Designing a minibinder against a Cytophagales SRPBCC protein

The target is the ligand-binding SRPBCC domain-containing protein from Cytophagales.

Target sequence: MHLVIRTSVSQPRDRVWAGFDKKLFLALNPPFPPVKLLRFDGCRAGDEVHLELNFLLFRQVWESVITEQQTTPEEIWFVDEGRKLPFFLRYWRHRHRLLRRGNHTDIVDDITFRSPFFLFDYLLYPVLYLQFLYRKPIYRRTFRTADYADLDD

Starting binder sequence: MTEEELFERLKARMRRIYKEFNENPERKGAKVYLRLMARDYIVAAKVYQGISEELFERLLSLLDEIEKEN

In silico complex, binder last:
Amino acid sequence: MHLVIRTSVSQPRDRVWAGFDKKLFLALNPPFPPVKLLRFDGCRAGDEVHLELNFLLFRQVWESVITEQQTTPEEIWFVDEGRKLPFFLRYWRHRHRLLRRGNHTDIVDDITFRSPFFLFDYLLYPVLYLQFLYRKPIYRRTFRTADYADLDD
Amino acid sequence: MTEEELFERLKARMRRIYKEFNENPERKGAKVYLRLMARDYIVAAKVYQGISEELFERLLSLLDEIEKEN
């Protein structure tokens, strides 16, 4: 199943890219489940991200590898792909896109996911949608115009 | 661990999580997300982990009970 969330922020793309670090990643944690960051190498090809998720019954390990990173005049993107996933996911691919929009940036979370049983994708979709909607105010706070207010008038 | 022990642990944990969400003004608005996540996790435990029909039904009933209390 495919899910796309777009967030517009008031900082230029290259400043937003510089802010895609461990601090931002920790700030993007959902209100539930509790997440422990076990490993964060960065957003370059070959980098790994490891999480421990404390769900209701069992702790789960999530391991992702950054499989692609590209920089073009119009956008920067990187792709994380799941290597080890919670028991309710079989496939995870997350393209992170930073689109240049003048002195603004569009952050796009472009997710493809699949559960072992396809009908469960429909139950999981609204939960993931809300989880990624939770990122929008965090992105806006992290990359506020207030730090560059005189430049954005 | 028996299913009864699992149920009691989950019951205590779910009540604690809902209490924390109710007492924190920043989390109070996320209770719909919490319910959907909890429901989907219980369904996933039944479908993928093979918990018994009895435990599944008790956990769903518990979720409904906690929602009425909060």
């Amino acid at each position: 199943m495919h899910l796309v969330i777009r967030t517009s922020v008031s900082q230029p793309r290259d400043r937003v890219w510089a802010g895609f670090d461990k601090k931002l990643f920790l700030a993007l944690n959902p209100p539930f489940p509790p997440v422990k960051l076990l490993r964060f190498d960065g957003c370059r090809a070959g980098d790994e991200v490891h999480l421990e998720l404390n769900f209701l019954l069992f702790r789960q390990v999530w391991e992702s590898v950054i499989t692609e990173q590209q920089t073009t005049p119009e956008e920067i993107w990187f792709v994380d792909e799941g290597r080890k996933l919670p028991f309710f996911l079989r496939y995870w691919r997350h393209r992170h896109r930073l689109l240049r929009r003048g002195n603004h940036t569009d952050i796009v979370d472009d997710i493809t996911f699949r559960s072992p049983f396809f009908l469960f994708d429909y139950l999981l979709y609204p939960v993931l949608y809300l989880q990624f909607l939770y990122r929008k105010p965090i992105y806006r706070r992290t990359f506020r115009t207030a730090d560059y207010a005189d430049l954005d008038d | 661990m028996t299913e009864e022990e699992l149920f009691e642990r989950l019951k205590a944990r779910m009540r604690r999580i809902y209490k924390e969400f109710n007492e924190n003004p920043e989390r109070k608005g996320a209770k719909v997300y919490l319910r959907l996540m909890a429901r989907d996790y219980i369904v996933a435990a039944k479908v993928y982990q093979g918990i018994s029909e009895e435990l599944f039904e008790r956990l769903l009933s518990l979720l409904d009970e906690i929602e009425k209390e909060n």

Every structure and binding outcome here comes from prediction, and none has been measured.

1. Problem: Does the Y33→I candidate hold on to the target more tightly? Solution: Seemingly not; its predicted grip loosens. In the binder's second helix, Y33 lies against target P31, F32, V127, L130 and Q131 and hydrogen-bonds to the F32 backbone. Isoleucine reaches target Y134 but loses F32, V127 and that bond, suggesting that the ring and its hydroxyl are useful here. The starting design remains the parent sequence.

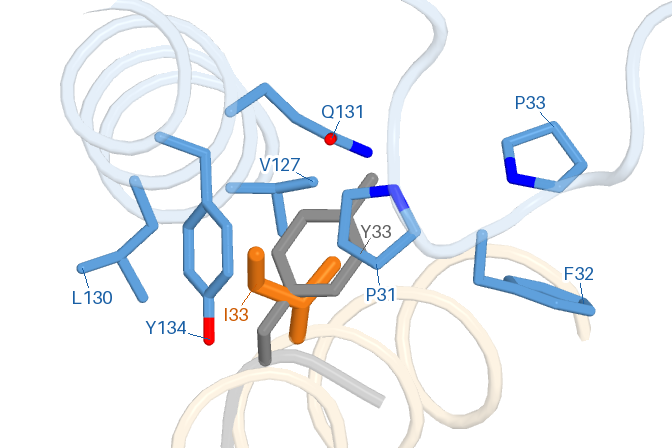
Y33→I beside target P31, F32, V127 and Y134, with the old side chain gray, the new one orange and target residues blue. Here and below, any dashes link polar atoms that lie close in one sampled model; only those that persist from model to model count as bonds in the text.

2. Problem: Does M37→F/Y48→F damage binding to the target? Solution: It doesn't; predicted binding improves. Both positions lie in the second helix. F37 keeps methionine's contacts with target F32, F55 and V127 and adds P33. F48 gives up hydrogen bonds to target S115 and the F117 backbone but stays among F87, F88, P116, F117 and F120. Phenylalanine plausibly suits both oily patches, though neither change can be credited alone. This candidate becomes the parent sequence.

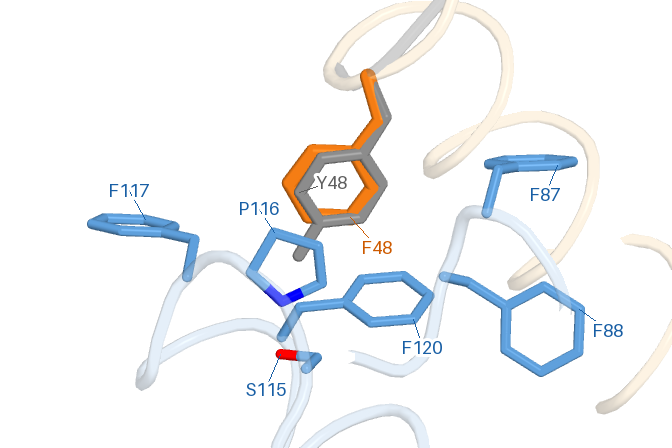
Y48→F among target F87, F88, S115, P116, F117 and F120.

3. Problem: How does L34→S/F37→S affect the binder's recognition of the target? Solution: Predicted recognition suffers greatly. Binder L34 and F37 both press against target F32. S34 only grazes it, while S37 trades all its packing for a hydrogen bond to the F32 backbone. Two small polar side chains probably leave this greasy surface poorly covered.

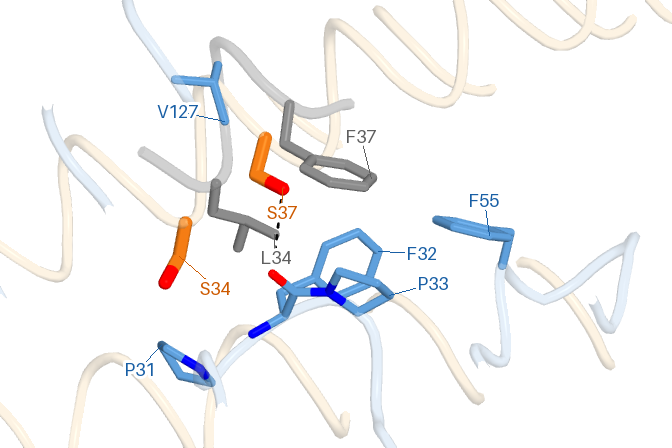
L34→S/F37→S near target F32, P33, F55 and V127.

4. Problem: Should L10→W/A44→Y be considered a gain-of-binding candidate? Solution: No, it is predicted to lose binding heavily. Position 10, in the first helix, still meets target L56 and L57, and position 44, in the second, still meets target F87 and F120. However, binder R13 loses its hydrogen bonds to the backbone of target N54 and F55. Added bulk at either position may disturb the surrounding fit.

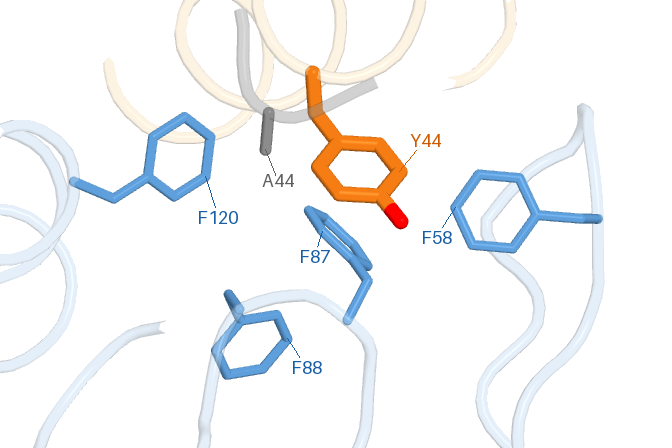
A44→Y beside target F58, F87, F88 and F120.

5. Problem: What happens to binding when the binder carries L10→F/F21→H? Solution: Predicted binding stays about level. F10 keeps leucine's contacts with target L56 and L57. Further along the first helix, H21 gives up phenylalanine's contact with target P31. New packing elsewhere, including binder L6 against target F58, may offset the loss. Neither change is carried forward.

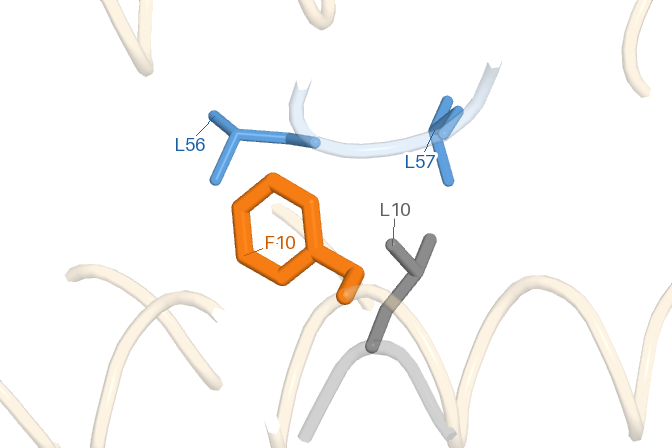
L10→F beside target L56 and L57.

6. Problem: Does the D40→Q/F48→P candidate hold the target more tightly? Solution: Seemingly not; its predicted grip loosens drastically. In the parent's second helix, D40 touches target L123 and F48 sits in the aromatic cluster around target F87. The candidate cannot be placed reliably, so its contacts are unknown. Proline removes an aromatic ring and tends to disrupt helices, making it the likelier cause.

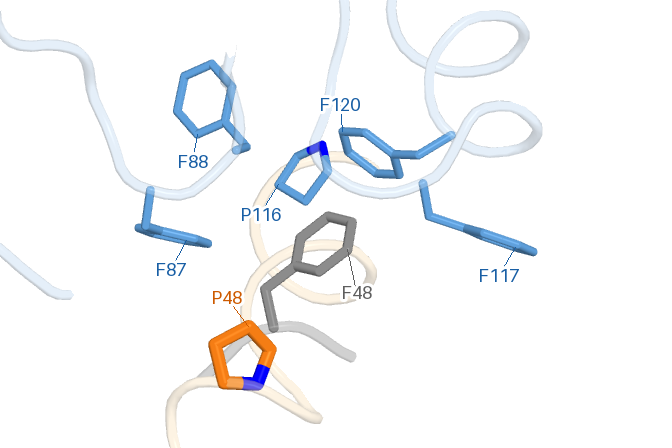
F48→P laid onto the parent's pose, near target F87, F88, F117 and F120.

7. Problem: Does A30→V/A44→L damage binding? Solution: It does; predicted binding suffers badly. V30, in a binder loop, keeps alanine's contacts with target P31 and Y134. L44 adds target F88, L123 and L124, but binder V43 loses target F120 and binder F48 loses target F117. Leucine may wedge its neighbours away, so extra contacts at one position need not mean a better fit.

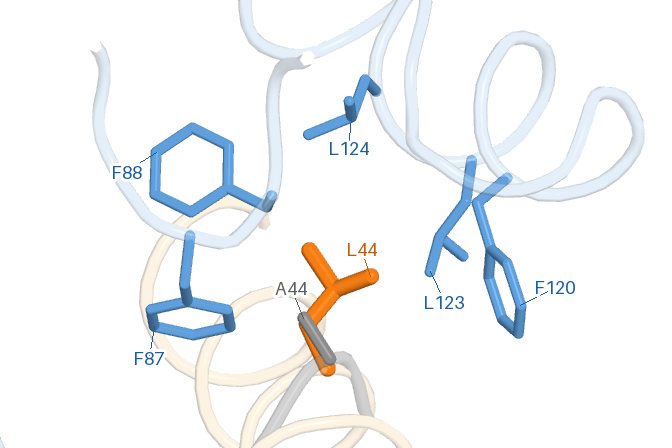
A44→L among target F87, F88, F120, L123 and L124.

8. Problem: Can you work out the effect of L10→F/F37→L on recognition? Solution: Predicted recognition looks essentially the same. F10 again preserves contact with target L56 and L57. L37 keeps target F32 and V127 while letting go of P33 and F55. In this pairing, leucine seems to provide enough hydrophobic cover. The parent sequence stands.

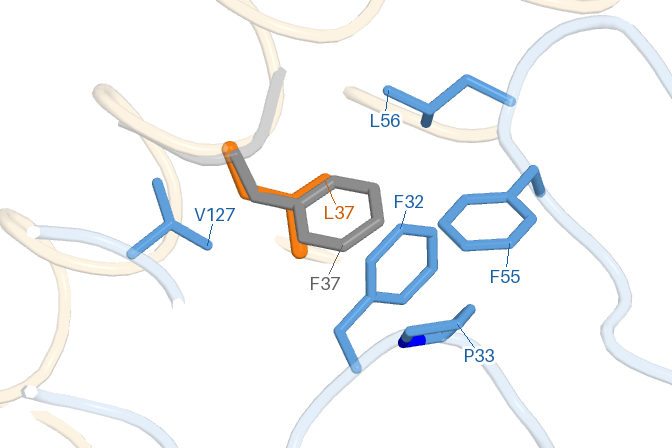
F37→L near target F32, P33, F55 and V127.

9. Problem: Should Y33→S/F37→W count as a gain-of-binding candidate? Solution: No, predicted binding falls sharply. S33 retains none of tyrosine's packing or its hydrogen bond to the target. The binder shifts, with W37 leaving target P33, F55 and V127 to lie against P30, P31, F32 and Y134. The larger ring apparently cannot make up for the missing tyrosine, and may itself encourage the shift.

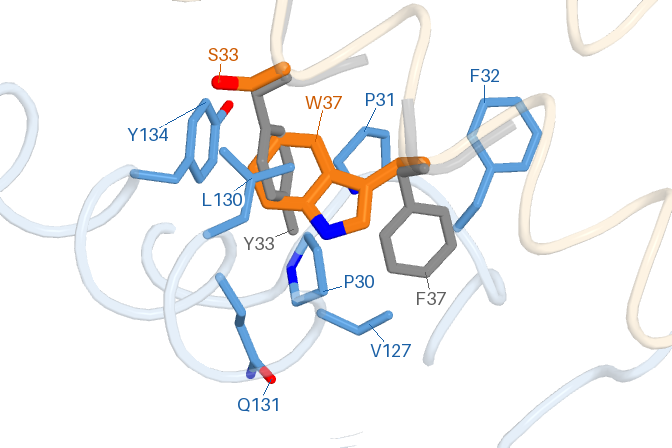
Y33→S/F37→W near target P30, P31, F32 and Y134, with the old binder laid onto the new pose.

10. Problem: What happens to binding with F21→L/Y41→R? Solution: Binding is expected to deteriorate severely. In the parent, F21 touches target P31, while Y41, in the second helix, nestles among target F55, L56, L57, F87 and F88 and hydrogen-bonds to the L57 and F58 backbone. No trustworthy arrangement emerges for the candidate. Putting a charge into that hydrophobic pocket is plausibly costly, although F21→L may contribute.

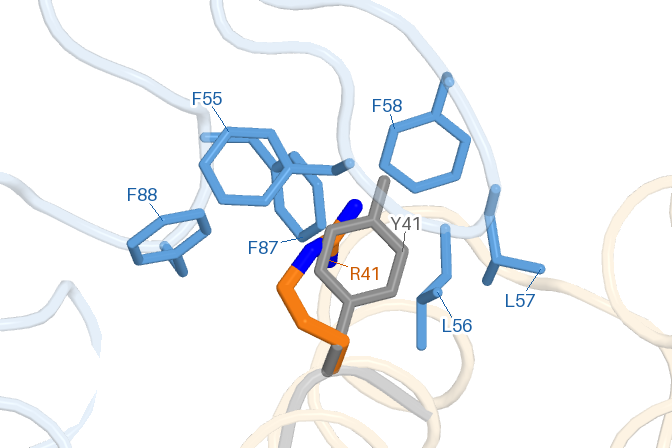
Y41→R with target F55, L56, L57, F58, F87 and F88.

11. Problem: Does the A44→F/F48→S candidate hold on more tightly? Solution: Seemingly not; its computed grip is far looser. S48 loses steady contact with the target, while F44 takes over two of its former partners, target P116 and F117. Binder R13 also loses hydrogen bonds to target N54 and F55. A ring placed one helical turn earlier appears to be a poor substitute.

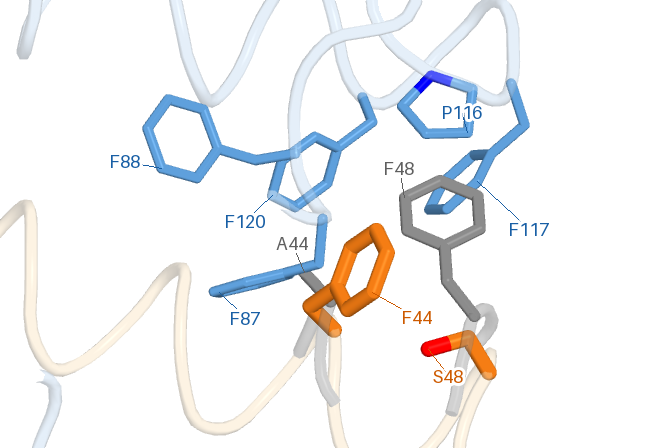
A44→F/F48→S beside target F87, F88, P116, F117 and F120.

12. Problem: Does A30→W damage binding to the target? Solution: It doesn't; modelled binding improves. Alanine in this loop touches target P31 and Y134, whereas tryptophan spreads over L130, L133 and Y134 on a target helix, and binder R27 picks up target P31. Covering those leucines with a broad ring probably outweighs losses such as the hydrogen bond from the binder's G29 backbone to target Y134. The change joins the parent sequence.

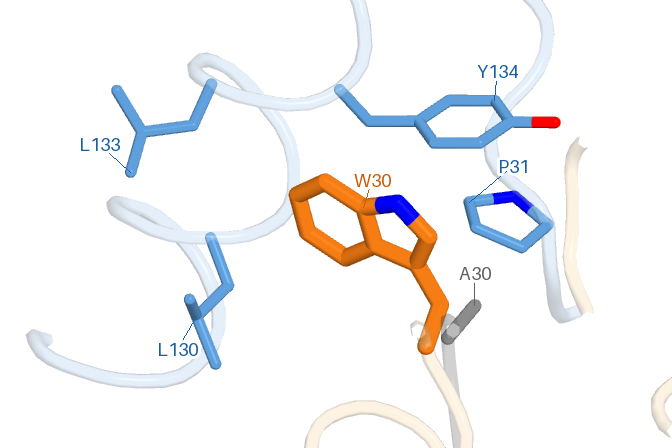
A30→W beside target P31, L130, L133 and Y134.

13. Problem: How does R13→A/A44→K affect recognition of the target? Solution: Predicted recognition suffers severely. The parent's R13 reaches from the first helix to the backbone of target N54 and F55, and its A44 faces target F87 and F120. The candidate's placement is too uncertain to give contacts. Alanine cannot make arginine's hydrogen bonds, and lysine brings bulk and charge to an oily patch, so either could be responsible.

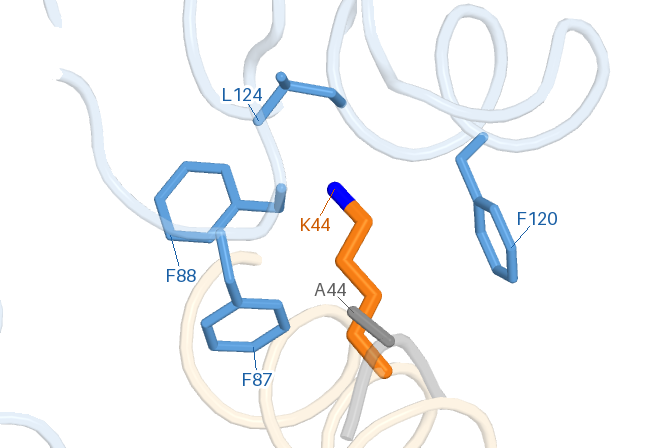
A44→K with target F87, F88, F120 and L124.

14. Problem: Should L34→A/I42→V be considered a gain-of-binding candidate? Solution: No, it shows a large predicted loss. Shortening these second-helix residues removes the packing of L34 against target F32 and the faint contact of I42 with target L56. Binder W30 also slips off target L130 and L133. The longer side chains may help seat the binder as a whole.

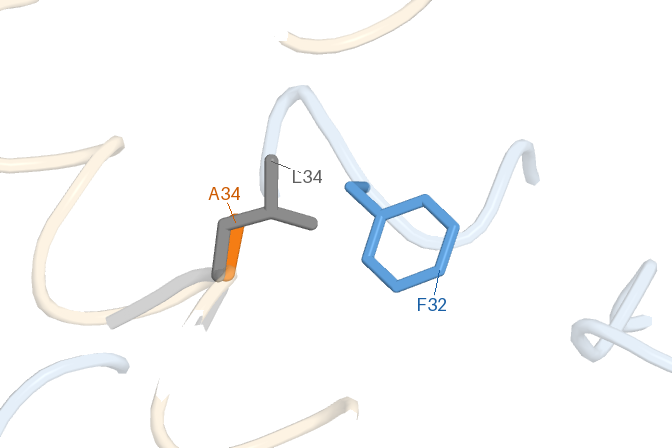
L34→A beside target F32.

15. Problem: What happens to binding when the binder carries I42→L? Solution: Predicted binding stays roughly level. Leucine rests on target L56, which isoleucine only brushes, while binder F48 loses target F88. Exchanging similar hydrophobic side chains seems merely to redistribute contacts, and the parent sequence keeps I42.

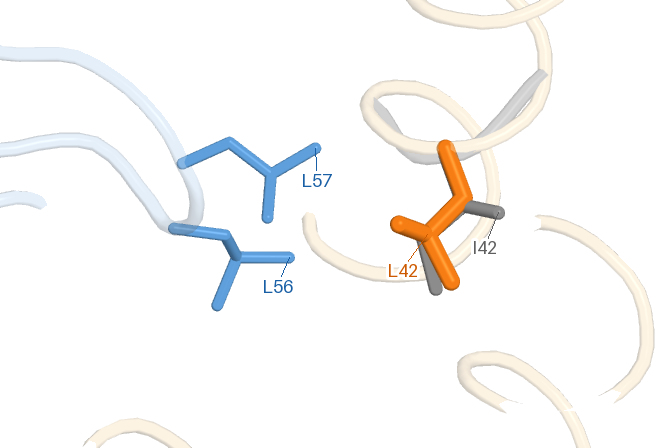
I42→L beside target L56 and L57.

16. Problem: Does the L36→V candidate hold the target more tightly? Solution: Seemingly not; its predicted grip loosens. L36, in the second helix, skims target V127 and L130. Valine settles against V127, while binder L59 loses target L57. These contacts do not clearly explain the decline; valine's weaker preference for helices may contribute.

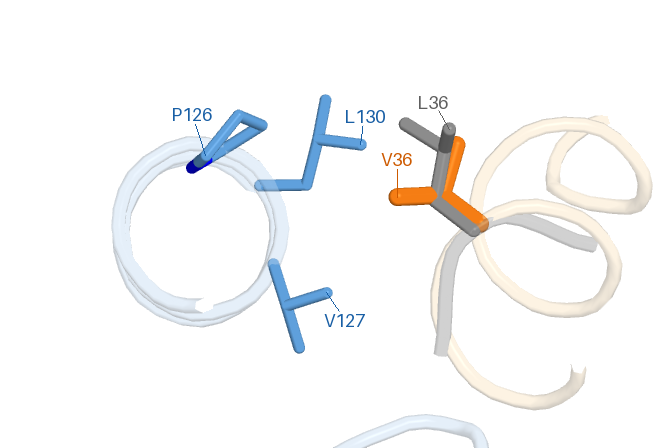
L36→V near target P126, V127 and L130.

The best design overall is candidate 12, which carries A30→W/M37→F/Y48→F and is predicted to bind far better than the start, with a confidently modelled interface.

Final binder sequence: MTEEELFERLKARMRRIYKEFNENPERKGWKVYLRLFARDYIVAAKVFQGISEELFERLLSLLDEIEKEN

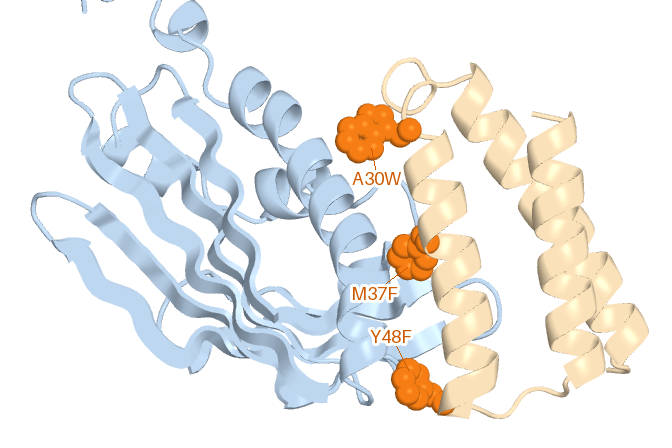
The final complex, with the target pale blue, the binder pale orange and the side chains of A30→W/M37→F/Y48→F as orange spheres.

What, then, does this target want? The predictions favor a binder helix that lays aromatic side chains along its hydrophobic surface. Binder Y33 and Y41 combine packing with hydrogen bonds to the target backbone, L34 and F37 cover target F32, and F48 meets the cluster around target F87. Leucine also appears tolerable at binder position 37, at least alongside L10→F. Outside that helix, the predictions favor tryptophan at loop position 30, against target L130, L133 and Y134, and the best design retains R13 to bond with the backbone of target N54 and F55.

The predictions also favor keeping binder A44 small and L36 as leucine. They disfavor shrinking binder residues 33, 34 or 48, or placing a charge at 41. Most of these warnings, including the one at position 44, rest on paired changes, so the blame assigned to each position remains an inference.